User: The target is V-type ATP synthase subunit F from Haploplasma modicum.

Target sequence: MKNNESIVCLGHDENALLFNSSGIRGIVVKDRSKLLDEINLLIKNDIKIILISDNFKKEVEEVRNELNGVYPIFLLLPLDGISKDGVEQIRKDVERATGINLF

Starting binder: PPPVLSKKLTNKKGDTVTISLFENDDGSVSFVAIVKAADEPDDDDAVVLTLPGFPYLSIQVVVDLGREIIKGDKELEEELAEFAEELLEFVKNR

Model: All structures and binding effects here are computed estimates that experiments would have to confirm.

User: If L49Y were made in the starting binder, would binding suffer?

Model: Yes, predicted binding falls sharply. Leu49, on the binder's fourth strand, rests against target Ile7 and Ile49. Tyrosine loses both contacts, making only a backbone hydrogen bond to target Asn4, and the binder shifts. Its ring is probably too bulky for this hydrophobic spot. The starting design remains the running best.

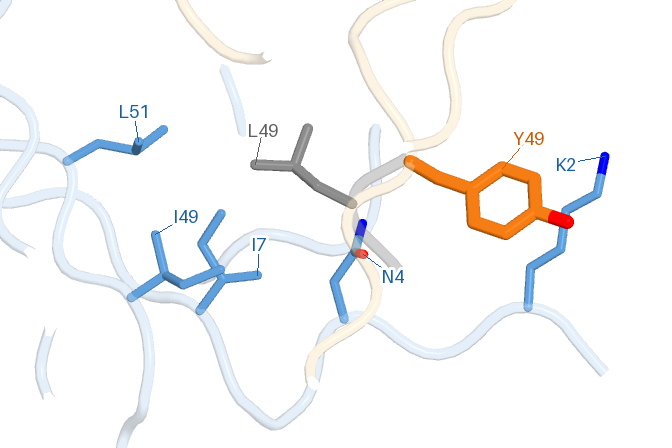
L49Y near target Asn4, Ile7 and Ile49, with the old side chain gray, the new one orange and target residues blue. Here and below, any dashes link polar atoms that lie close in one sampled model; the discussion ignores those that don't recur across predictions.

User: Does the P41E plus L49M variant show enhanced affinity over the running best?

Model: Yes, predicted affinity is enhanced, and this becomes the running best. Flexible, hydrophobic Met49 keeps the contact with target Ile7, though not with Ile49. Loop position 41 has no stable target contact either way, but neighboring Glu40 now packs against target Tyr71 and hydrogen-bonds to it. Removing proline may free the loop, though neither edit can be credited alone.

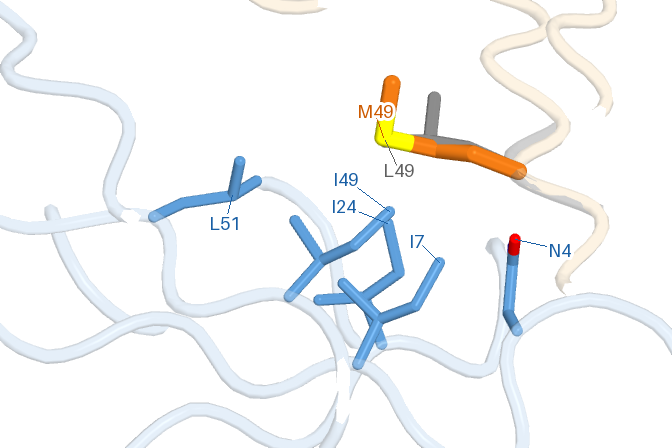
L49M beside target Ile7, Ile24 and Ile49.

User: Give a verdict on K36N with D44S: tighter, looser, or the same binding?

Model: About the same in the predictions, so neither is kept. Position 36, on the binder's third strand, only grazes target Tyr71 as lysine or asparagine, and loop position 44 makes no lasting contact as aspartate or serine. Neither charge seems to contribute much.

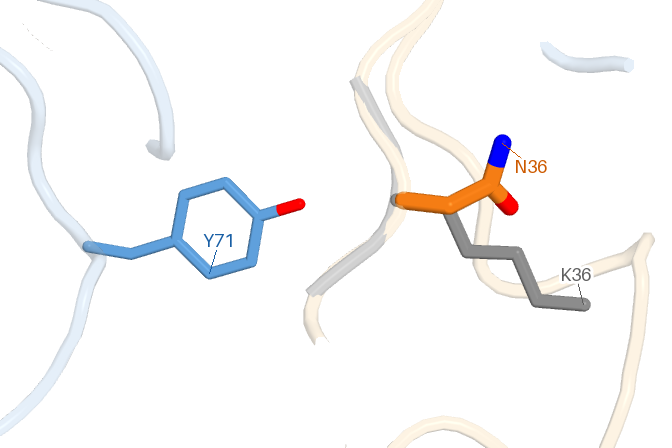
K36N near target Tyr71, with the old binder laid onto the new pose.

User: Does A81S impair binding?

Model: No, predicted binding is left intact. Ala81, in the binder's second helix, has no steady target contact, and serine merely brushes target Thr98. The pose shifts, but this small polar addition brings no evident benefit and is dropped.

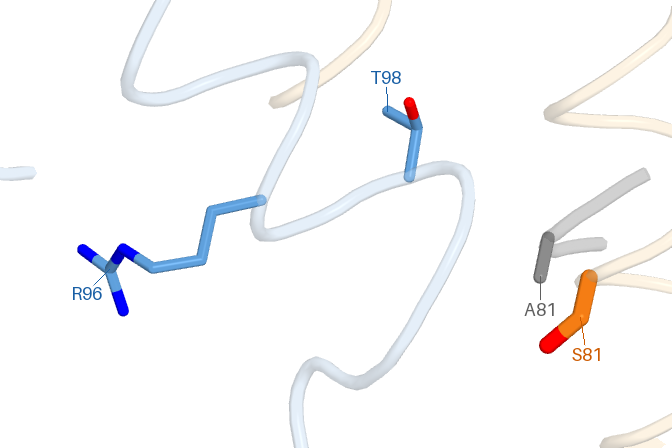
A81S near target Arg96 and Thr98.

User: Should V48M be avoided?

Model: No, it boosts predicted binding and joins the running best. Val48, on the fourth strand, pairs its backbone with target Asn4. Met48 pairs with Lys2 instead and packs against Met1. As the pose shifts, binder Asp44 and Ala46 gain backbone hydrogen bonds to target Met1 and Lys2, and binder Tyr56 reaches target Ile90. The longer pairing with the target's N-terminus may explain the gain.

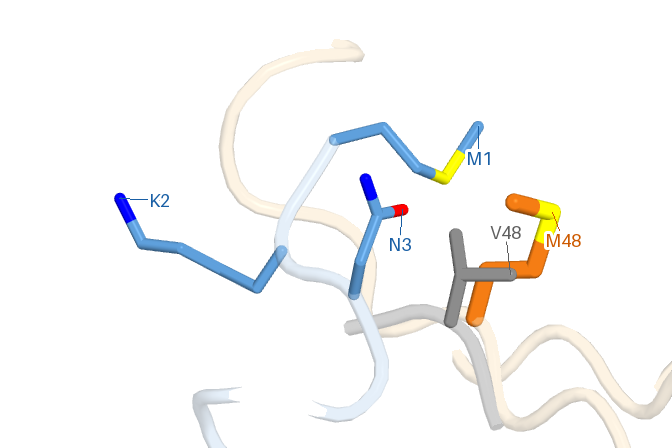
V48M beside target Met1, Lys2 and Asn3.

User: Imagine a binder that differs from the running best only by L51W. How would its affinity compare?

Model: Predicted affinity is much lower, so leucine stays. Leu51, on the fourth strand, sits against target Phe19. Tryptophan also reaches Ser22 and Ile24, hydrogen-bonding to Ser22, but the binder shifts and its Glu40 and Asp44 lose their hydrogen bonds to target Tyr71 and Met1. The large ring apparently gains local contacts at the expense of the overall fit.

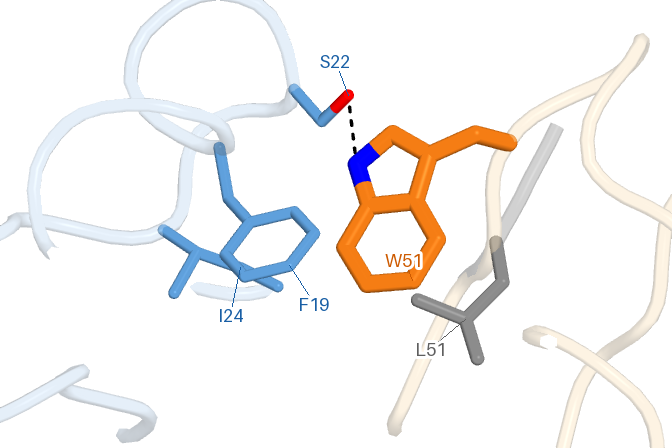
L51W against target Phe19, Ser22 and Ile24, with the old binder laid onto the new pose.

User: If K36D and E68W were made together, would binding suffer?

Model: Yes, heavily in the predictions, and both are discarded. Glu68, in the binder's first helix, forms a salt bridge with target Arg64 and packs against Ile73 and Leu75. Tryptophan touches Arg64 and Ile73 but gives up the charge pairing and Leu75. Asp36 loses the faint contact with target Tyr71. The missing salt bridge is the likelier cause, though this pair cannot establish that.

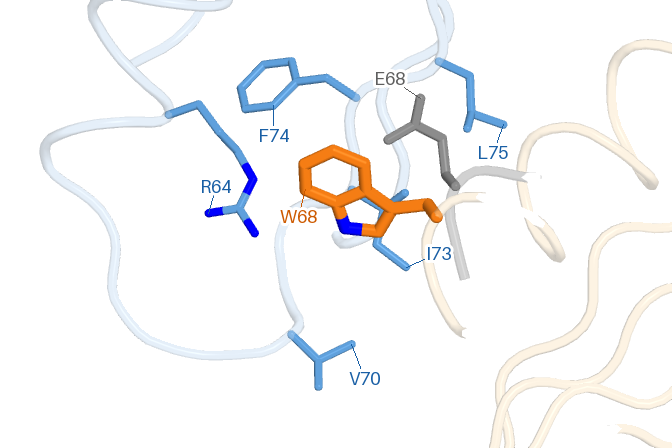
E68W among target Arg64, Ile73 and Leu75.

User: Does the M48R plus T50V variant show enhanced affinity?

Model: No, predicted affinity is comparable, and the running best stands. Arg48 trades contacts with target Met1 and Lys2 for a hydrogen bond to Asn3 and backbone pairing with Asn4. On the same strand, Val50 keeps threonine's backbone hydrogen bond to Asn4 and adds packing against Asn3. Bonds made through the backbone plausibly leave room for different side chains.

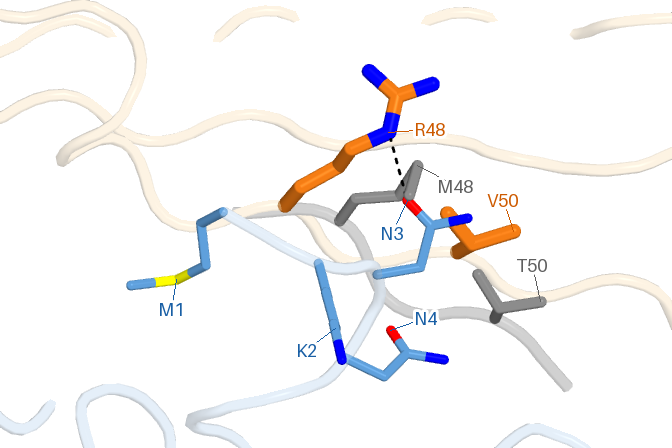
M48R and T50V along target Met1, Lys2, Asn3 and Asn4.

User: What is the verdict on E68M: tighter, looser, or the same?

Model: Far looser, as modelled, so it is rejected. Methionine still touches target Ile73 but loses Leu75 and the salt bridge to Arg64. As a lone edit, this shows that position 68 matters, and it suggests that a hydrophobic chain of similar length cannot replace the carboxylate.

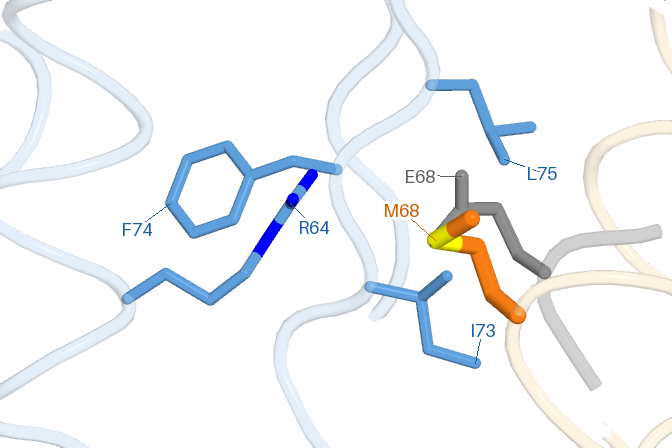
E68M near target Arg64, Ile73 and Leu75.

User: Do M48S and T50Q together impair binding?

Model: No, predicted binding holds, though neither edit is adopted. Ser48 preserves the contact with target Met1 and the backbone pairing with Lys2, while Gln50 retains the backbone bond to Asn4. Binder Asp45 gains a salt bridge to Lys2, and binder Leu88 loses target Val94. Methionine itself seems dispensable at 48.

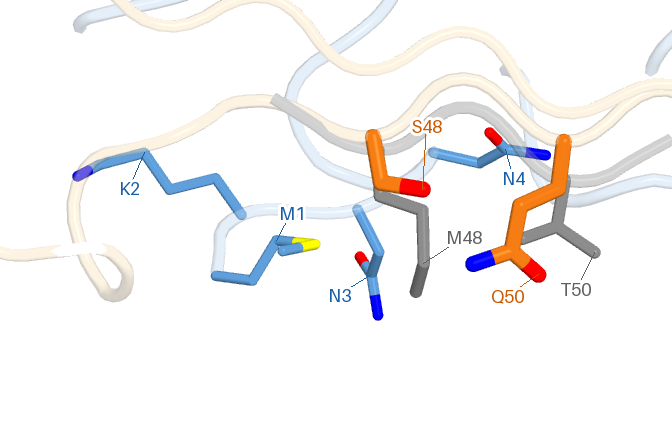
M48S and T50Q along target Met1, Lys2, Asn3 and Asn4.

User: Should M49S with E68D be avoided?

Model: Yes, predicted binding drops steeply. Ser49 gives up packing against target Ile7 and has only a backbone hydrogen bond to Asn4. Asp68 keeps the negative charge and touches target Ile73, yet loses Arg64 and Leu75, perhaps because it is one carbon shorter. The pose also shifts. Either edit could be responsible, and neither is kept.

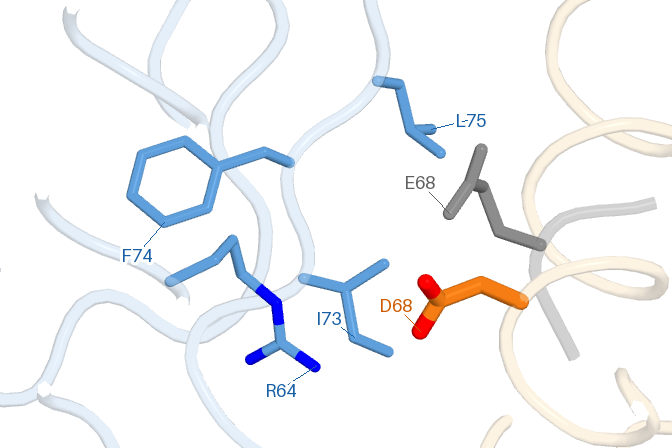
E68D near target Arg64, Ile73 and Leu75.

User: Imagine the running best with only V35Y and L65I added. How would its affinity compare?

Model: It is predicted to be far lower, so both are set aside. Val35, on the third strand, contacts target Tyr71 and Ile73. Tyrosine adds Val70, but binder Glu40 loses its hold on Tyr71. In the first helix, Leu65 spans target Ile49, Ile73 and Leu75, whereas isoleucine, which branches closer to the backbone, reaches only Leu75. Crowding at 35, poorer packing at 65, or both could be the cause.

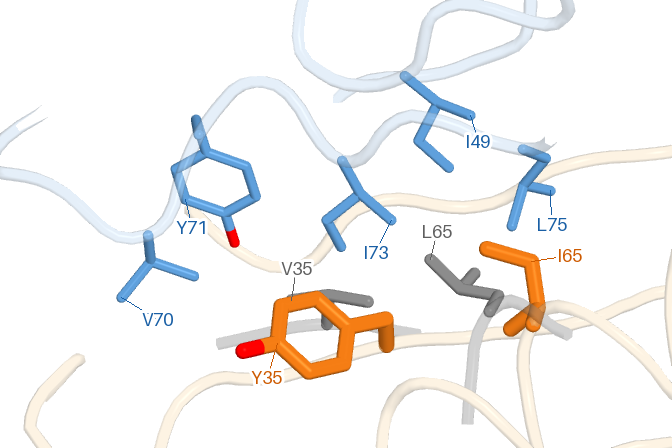
V35Y and L65I against target Ile49, Val70, Tyr71, Ile73 and Leu75.

User: If K36F were made, would binding suffer?

Model: No, it is expected to hold steady, and lysine stays. Lys36 only skims target Tyr71, and phenylalanine finds no stable partner. Binder Glu40 loses Tyr71 while Ala37 gains it, so the Glu40 hydrogen bond appears not to be essential.

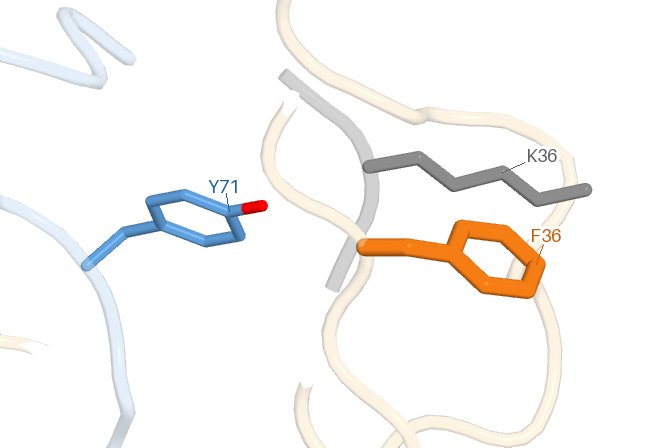
K36F near target Tyr71.

User: Does the L57A plus E68G variant show enhanced affinity?

Model: No, predicted affinity is greatly diminished, and both edits are rejected. Leu57, in the first helix, packs against target Phe19 and Ile82, while Glu68 supplies the salt bridge to Arg64. The variant cannot be placed reliably on the target, so its contacts are unknown. Trimming both side chains plausibly removes two anchors, and glycine may also weaken the helix.

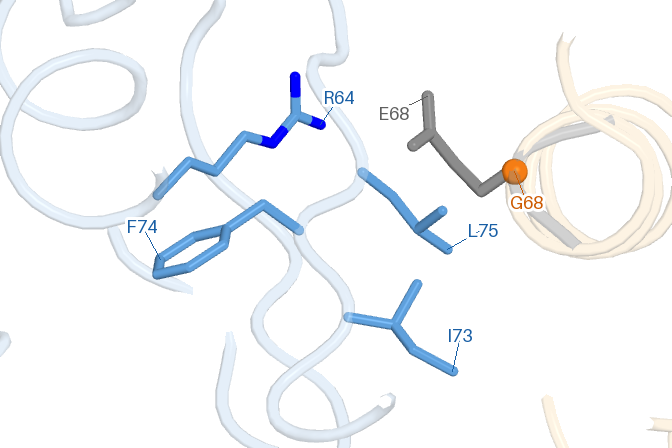
E68G near target Arg64, Ile73 and Leu75, with the variant laid onto the earlier design's pose.

User: And M48R alone: tighter, looser, or the same?

Model: The same, as computed, so Met48 remains. Arginine keeps the packing against target Met1 and the backbone pairing with Lys2, and adds a hydrogen bond to Asn3, while binder Tyr56 loses target Ile90. This also suggests that T50V was roughly neutral in the earlier pair.

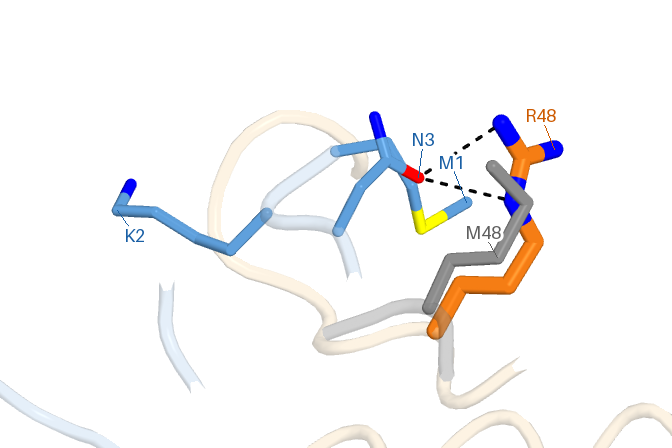
M48R beside target Met1, Lys2 and Asn3.

User: Does A46G impair binding?

Model: No, predicted binding is essentially unchanged, and the edit is not kept. Ala46, in the loop before the fourth strand, packs against target Met1 and pairs its backbone with Lys2. Glycine loses the packing but keeps the hydrogen bond, so the methyl group appears to matter little.

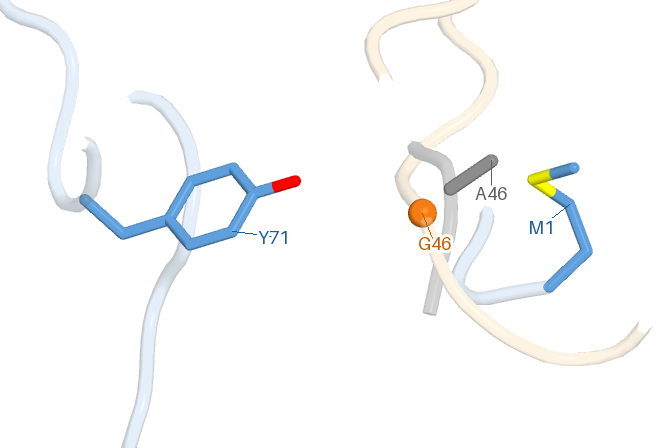
A46G near target Met1 and Tyr71.

User: Which design comes out best overall?

Model: The one carrying P41E, V48M and L49M. It is predicted to bind better than the start, with a confidently modelled interface.

Final binder: PPPVLSKKLTNKKGDTVTISLFENDDGSVSFVAIVKAADEEDDDDAVMMTLPGFPYLSIQVVVDLGREIIKGDKELEEELAEFAEELLEFVKNR

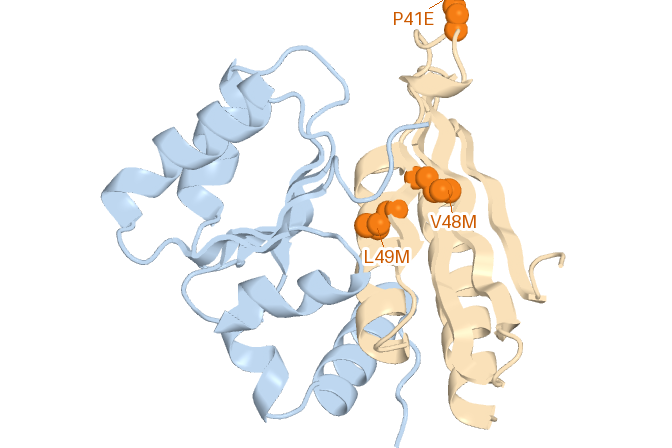
The final complex, with the target pale blue, the binder pale orange and side chains that differ from the start as orange spheres.

User: What does this target want from a binder?

Model: The predictions favor medium-sized hydrophobic side chains on its nonpolar surface: methionine or leucine at binder position 49 against target Ile7, and Leu51 against Phe19. Binder Leu57 on Phe19 and Ile82, Leu65 on Ile49, Ile73 and Leu75, and Val35 on Tyr71 and Ile73 also look worth keeping, though each was changed only in a pair. Position 68 favors glutamate, which has both the charge and the reach for target Arg64.

The models also favor backbone pairing between binder positions 44 to 50 and the target's N-terminus. Methionine beats valine at 48, but arginine does about as well, as does serine alongside Gln50. Positions 36, 44, 46, 50 and 81 look tolerant, and only that, since changes there bring no predicted gain.

The predictions argue against bulky aromatics at 49 and 51, against replacing Glu68, and against extra local contacts that come at the cost of the wider fit.